# Nanobody design against Mobiluncus ribonuclease P protein component

Target, ribonuclease P protein component from Mobiluncus: MLAKANRLTRAQDFRQAMREGCHAHCHNMVFHQYLGNGSEPARIGFVVAKRFVKHATGRNLVKRRLRHLVRDRITEFPAGSLNVFYAKAGIAEVDYPQLENQIQILLRKMAHKQHGDRDFVSPSRSC

Starting nanobody, numbered sequentially along the chain: DVQLVESGGGLVQPGGSLRLSCAASESISKIFSIAWYRQGPGEQRELVAVIFSGGEADYADSVKGRFTISRDNAKNMVYLLMSNLRPEDTAVYYCNRGKNFPWGQGTQVTVSS

A model of the two together, with the target as the first chain:
Amino acid sequence: MLAKANRLTRAQDFRQAMREGCHAHCHNMVFHQYLGNGSEPARIGFVVAKRFVKHATGRNLVKRRLRHLVRDRITEFPAGSLNVFYAKAGIAEVDYPQLENQIQILLRKMAHKQHGDRDFVSPSRSC
Amino acid sequence: DVQLVESGGGLVQPGGSLRLSCAASESISKIFSIAWYRQGPGEQRELVAVIFSGGEADYADSVKGRFTISRDNAKNMVYLLMSNLRPEDTAVYYCNRGKNFPWGQGTQVTVSS
């Protein structure tokens, strides 16, 4: 699972990531990232709303899959950053390879946004 | 805070090559992405290339195939190897870890016959 040091748990940190950070969209998720000015471990949190996944067991399964995928890519999150994956419609029906692909796309899109680049578009990996 | 200092600029003829260096004051091993930017006279600063911690890179269309970005985490260095230089590559070049971080002085590259 995701290490305790990499877990986003405080409501204020979720708010900071979503209100003050950048965001990137893919088919079934929005990714928010606030770049901090420190060297502490990146913190990652997950939001799966009841309106998109009705039952708690389904919401927990989606979060578990996302945590596994993020753990394997933890070095791709900037030190000092606050990160939120917000699941959207259809997330429960996305298979694991497609979920991994969406995370990869979101991380690359986010890096370009944090560098201020809107010209780096990859149509072959479109969302 | 990590400070990034650019160097290696100069005057070069069209078709020539130049390697820019970006020296970091602290370890870059935990910095996911570092980028080179450039700003020509009277122009907005534009992104040139991005290098990720895993070694993958993305390039602006205008420099694809001519420029190579690389990183050496052990030496805390990021490089931009520029080949087949053109007059339109003339600019002050900057490296940074994101647009919201402080900018260095940059290094001037002038491509002129």

All structures and binding effects described here were predicted by computation, not measured.

## 1. D58L

Binding after D58L was predicted to be weaker than for the reference (the best design so far, here the starting nanobody). In CDR2, D58 had formed a salt bridge with target R108 and a hydrogen bond with H112. Leucine can form neither, and no reliable complex emerged. The mutation was dropped.

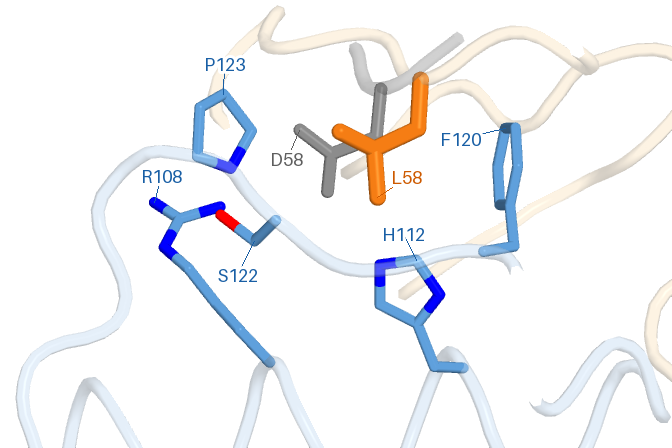
D58L near target R108, H112 and F120, with the old side chain gray, the new one orange and target residues blue. Dashes in these pictures mark polar contacts in a single prediction; the text follows the consensus of the predictions, so the two can differ.

## 2. S33L

The S33L variant was predicted to bind less avidly than the reference. The CDR1 serine had hydrogen-bonded to target H115. Leucine adds bulk and removes the hydroxyl, either of which may explain why its placement on the target became uncertain.

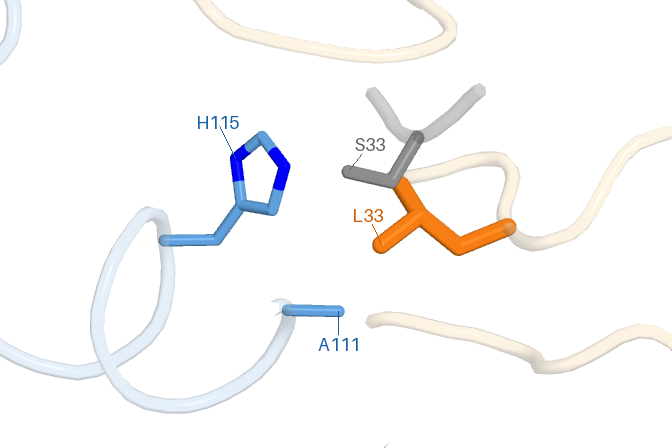
S33L beside target A111 and H115.

## 3. D58R and Y59F

The predicted affinity conferred by D58R with Y59F trailed that of the reference. Binder Y59, in CDR2, had only grazed target F120, while D58R reversed a charge facing target R108. Repulsion was plausible, but the mutations were not separated and no dependable pose was found.

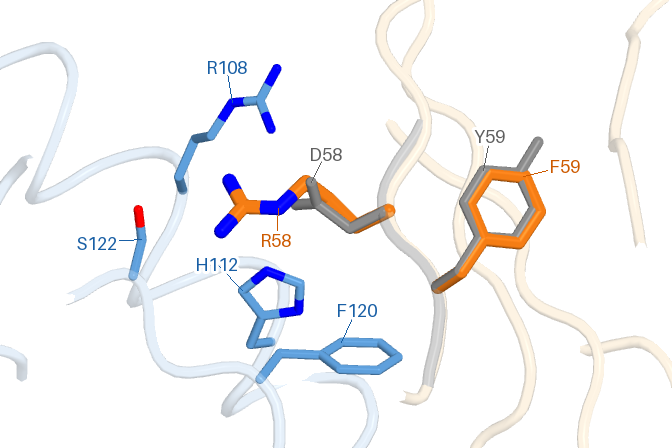
D58R and Y59F laid onto the earlier design's pose, near target R108, H112 and F120.

## 4. K99I

One would expect the K99I variant to bind far more tightly than the reference, which it replaced. In CDR3, K99 had held a positive charge near target R118. Isoleucine kept the backbone hydrogen bond to target Q114 and the packing against H115 and G116, although binder Y37 lost its bond to the H115 backbone. Replacing a repelled charge with a compact hydrophobic group probably helped.

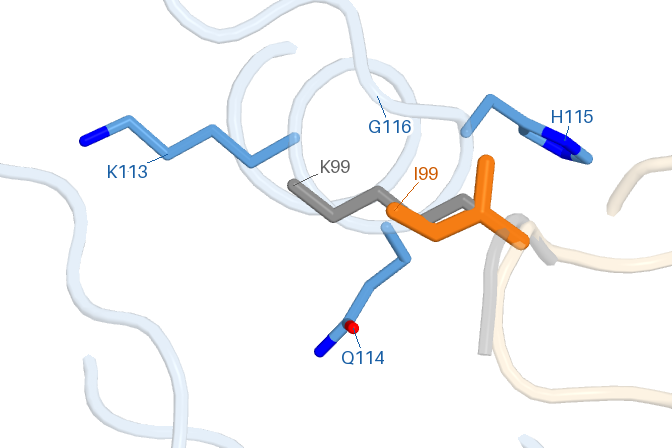
K99I alongside target Q114, H115 and G116.

## 5. F52L

Binding after F52L was predicted to be stronger, and this design became the reference. The CDR2 phenylalanine had lain against target R108 and A111, whereas leucine touched only R108. Binder F32 gained contact with target P78 and binder V50 with H112, while binder E56 lost its salt bridge to R108. The smaller side chain may have let its neighbors settle closer.

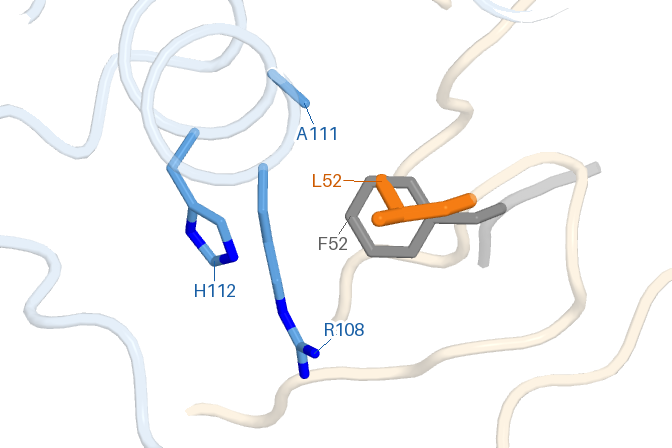
F52L with target R108, A111 and H112.

## 6. F32Y

The F32Y variant was expected to bind less avidly than the reference and was set aside. Both rings at this CDR1 position rested against target E76, P78, L107 and A111, so the contacts did not explain the decline.

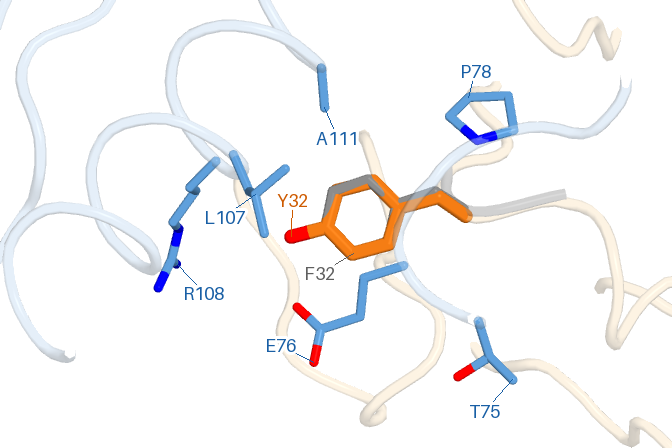
F32Y among target E76, P78, L107 and A111.

## 7. F32Y and S53R

The computed affinity conferred by F32Y with S53R fell short of the reference. Binder Y32 lacked the phenylalanine's contact with target L107. In CDR2, S53 had scarcely reached target E76, and arginine extended to T75. Neither mutation could be singled out, and neither was kept.

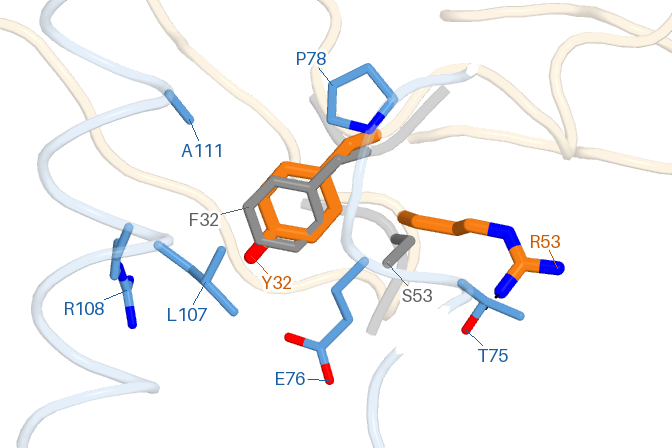
F32Y and S53R near target T75, E76, P78 and A111.

## 8. S53R and G98N

One would expect the variant carrying S53R and G98N to bind far more weakly than the reference. Binder S53 had only brushed target E76, and G98, in CDR3, had only brushed Q114 and H115. With both enlarged, the complex could not be modelled reliably, leaving the cause open.

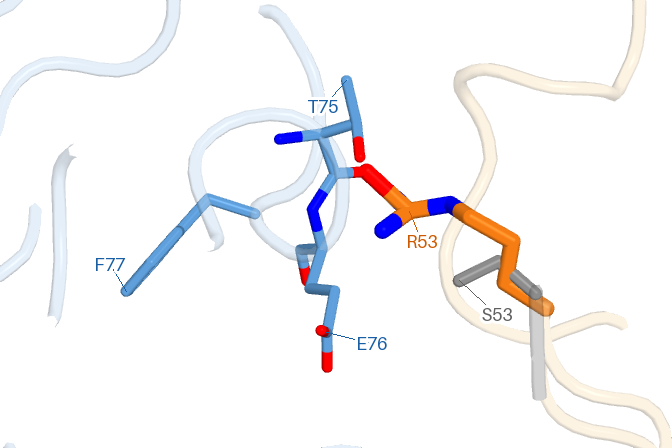
S53R near target T75, E76 and F77.

## 9. S53R

Binding after S53R alone was predicted to be weaker. Arginine met target T75 and hydrogen-bonded to it, but this may not have repaid the cost of immobilizing a long, charged side chain. The milder decline than in design 8 suggested that G98N had contributed there.

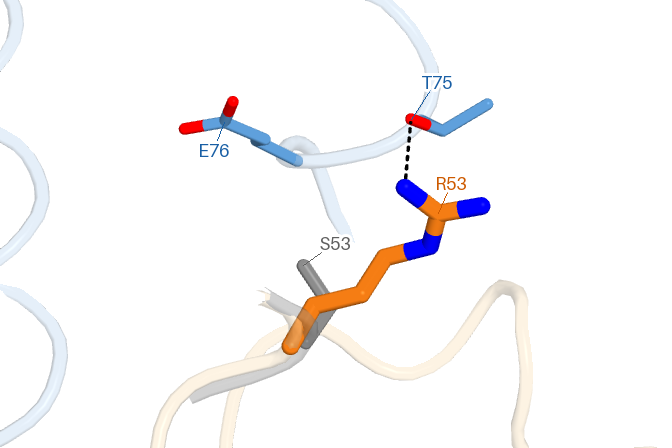
S53R next to target T75 and E76.

## 10. D58E

The D58E variant was predicted to bind much less avidly than the reference. Glutamate preserved the charge but added a methylene, and no trustworthy pose remained. Binder position 58 therefore seemed to need aspartate's exact reach toward target R108 and H112.

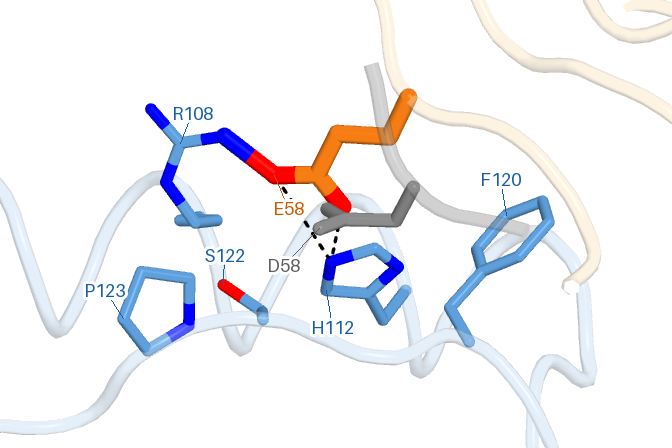
D58E with target R108, H112 and F120.

## 11. I99V and F101I

The predicted affinity conferred by I99V with F101I exceeded that of the reference, and both CDR3 mutations were carried forward. Binder V99 kept the backbone bond to target Q114 and contact with H115, but not G116. Binder F101 had touched target L35, and isoleucine reached N37 as well.

Elsewhere, binder V2 met target S39, binder R97 hydrogen-bonded to the G36 backbone, and binder E56 regained its salt bridge with R108. The pair seemed to seat the nanobody better against the target's G36–S39 loop.

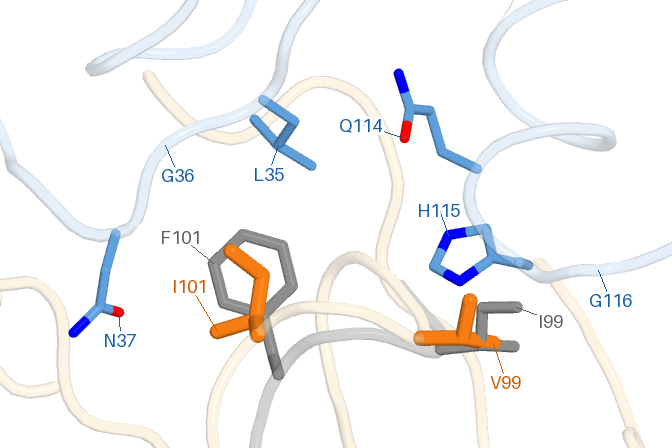
I99V and F101I with target L35, N37, Q114 and H115.

## 12. F32Y and S53R

One would expect F32Y with S53R to make binding far weaker than for the updated reference. Binder R53 hydrogen-bonded to target T75, where serine had made no lasting contact. However, binder Y32 lost target P78 and binder V50 lost H115, so the new bond may have come at the expense of packing.

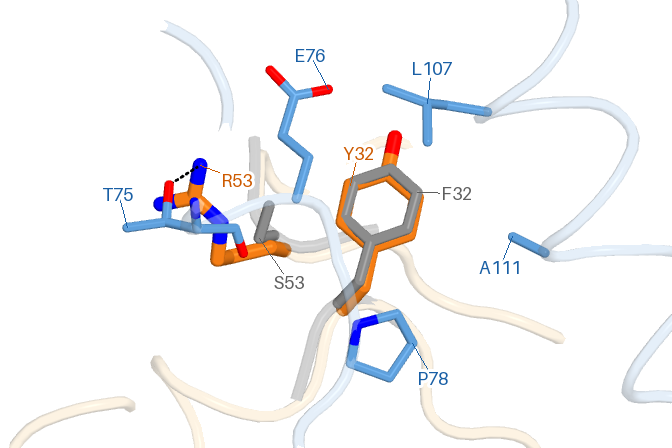
F32Y and S53R beside target T75, E76, P78 and A111.

## 13. V99I

Binding after V99I was predicted to be about the same, and valine stayed. Both residues made the backbone bond to target Q114 and leaned against H115. Because this reversed half of design 11 without penalty, F101I probably accounted for that gain.

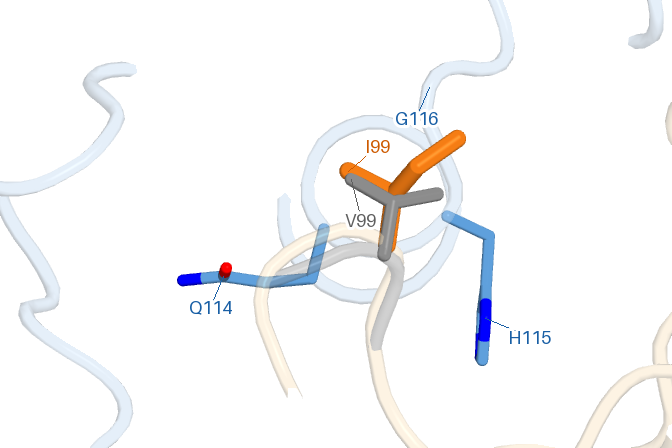
V99I near target Q114, H115 and G116.

## 14. S53R

The S53R variant was expected to bind less avidly than the reference. Arginine hydrogen-bonded to both the side chain and backbone of target T75, which serine had not reached. As in design 9, the added bonds apparently failed to offset the cost of arginine.

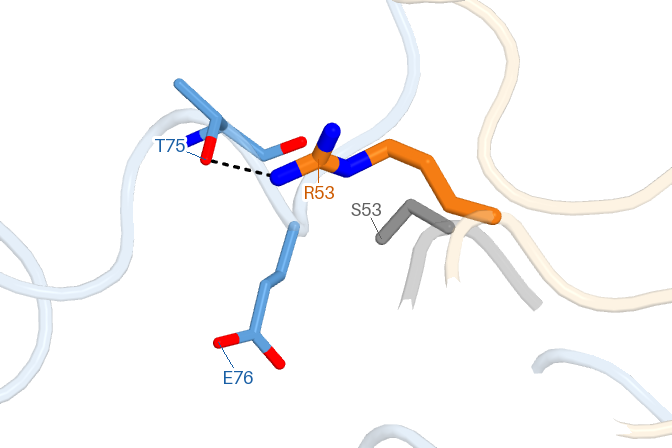
S53R with target T75 and E76.

## 15. G98N

The modelled affinity conferred by G98N lay far below that of the reference. Asparagine pressed against target L35 and Q114, which glycine had only skimmed, and the nanobody shifted. Binder L52 and R97 gained contacts with target R108 and H115, respectively, but binder V2, K30 and R97 lost their holds on S39, A79 and G36. There was probably too little room for a side chain.

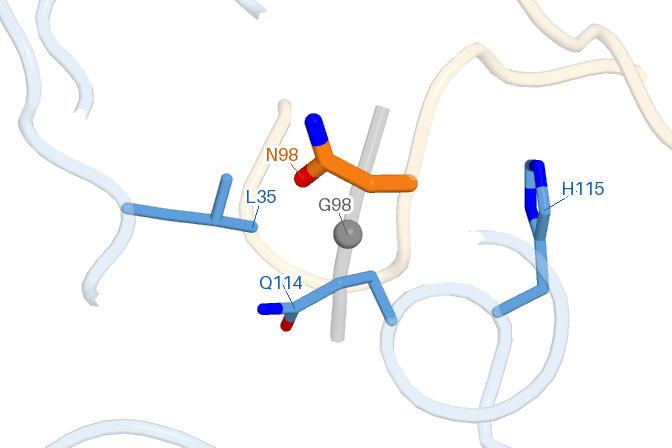
G98N among target L35, Q114 and H115.

## 16. I101H

One would expect the I101H variant to bind much more weakly than the reference. Isoleucine had nestled against target L35 and N37, whereas histidine hardly reached them. Binder V2, V50 and R97 also lost contact with target S39, H115 and G36, respectively. A flat, polar ring seemed to fit worse than a branched aliphatic group.

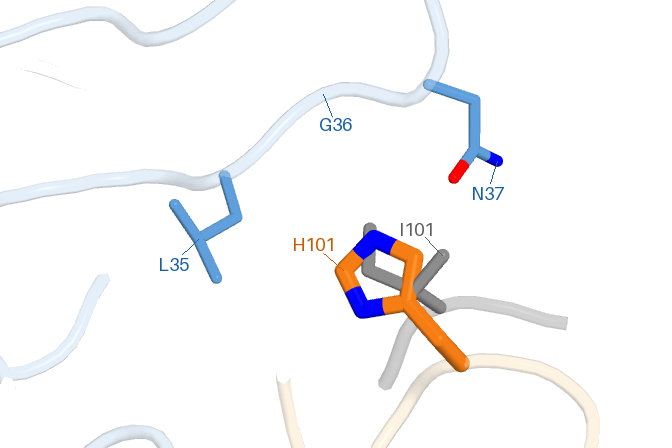
I101H beside target L35, G36 and N37.

## 17. F32Y

Binding after F32Y was predicted to be about the same, and phenylalanine was retained. Tyrosine kept target E76 and A111 but lost P78, while binder E56 gained a salt bridge with target R125. Since S53R alone had cost less than the pair in design 12, the two mutations apparently combined badly.

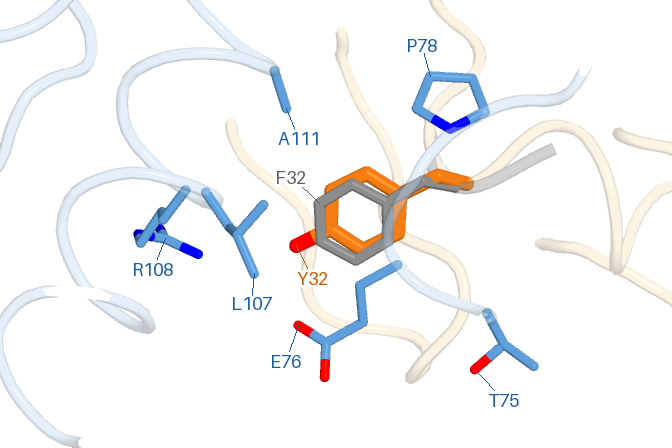
F32Y near target E76, P78 and A111.

## 18. V99H

The V99H variant was predicted to bind far less avidly than the reference. Histidine kept the backbone bond to target Q114 but lay against C22 and Q114 instead of H115. Binder V2 gained a backbone bond to target N37, while binder L47 lost D117 and binder R97 lost its bonds to the G38 and A79 backbones. Losing the hydrophobic contact with H115 plausibly unsettled the interface.

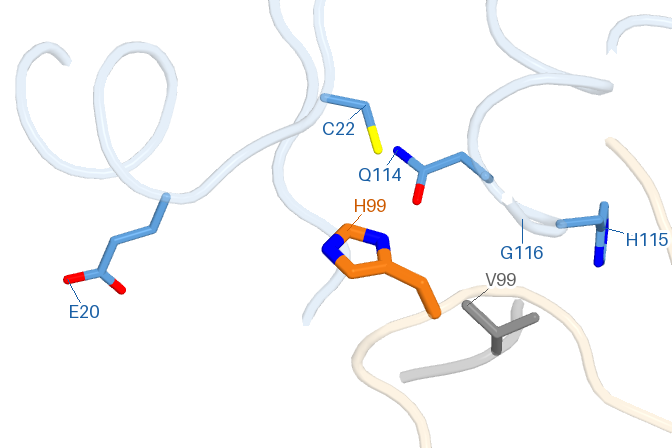
V99H with target C22, Q114 and H115.

## Final design

Design 11 was the best overall, carrying F52L, K99V and F101I relative to the start. It had a confidently modelled interface and was predicted to bind far better than the starting nanobody.

Final sequence: DVQLVESGGGLVQPGGSLRLSCAASESISKIFSIAWYRQGPGEQRELVAVILSGGEADYADSVKGRFTISRDNAKNMVYLLMSNLRPEDTAVYYCNRGVNIPWGQGTQVTVSS

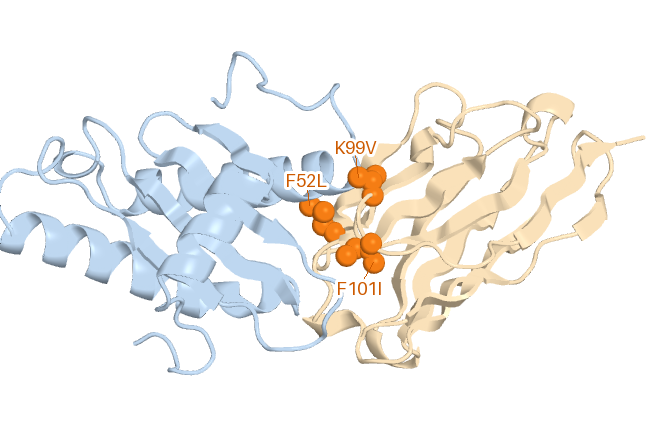
The final complex, with the target pale blue, the binder pale orange and side chains that differ from the start as orange spheres.

## What the predictions favor

The modelled interface centered on target H115, enclosed by binder S33, A35, Y37, L47, V50 and V99. Nearby, binder E56 paired with target R108, and binder D58 hydrogen-bonded to H112. Binder F32 covered target E76, P78 and A111, while R97, I101 and the nanobody's N-terminus held the G36–S39 loop.

The predictions favored branched aliphatic side chains at three binder positions: valine or isoleucine at 99, isoleucine at 101 and leucine at 52. They also favored keeping the small residues S33, S53 and G98, aspartate specifically at 58, and phenylalanine at 32, where tyrosine was neutral at best.

They argued against lysine at 99, histidine at 99 or 101, leucine at 33, asparagine at 98, leucine or even glutamate at 58, and arginine at 53 despite its extra hydrogen bonding.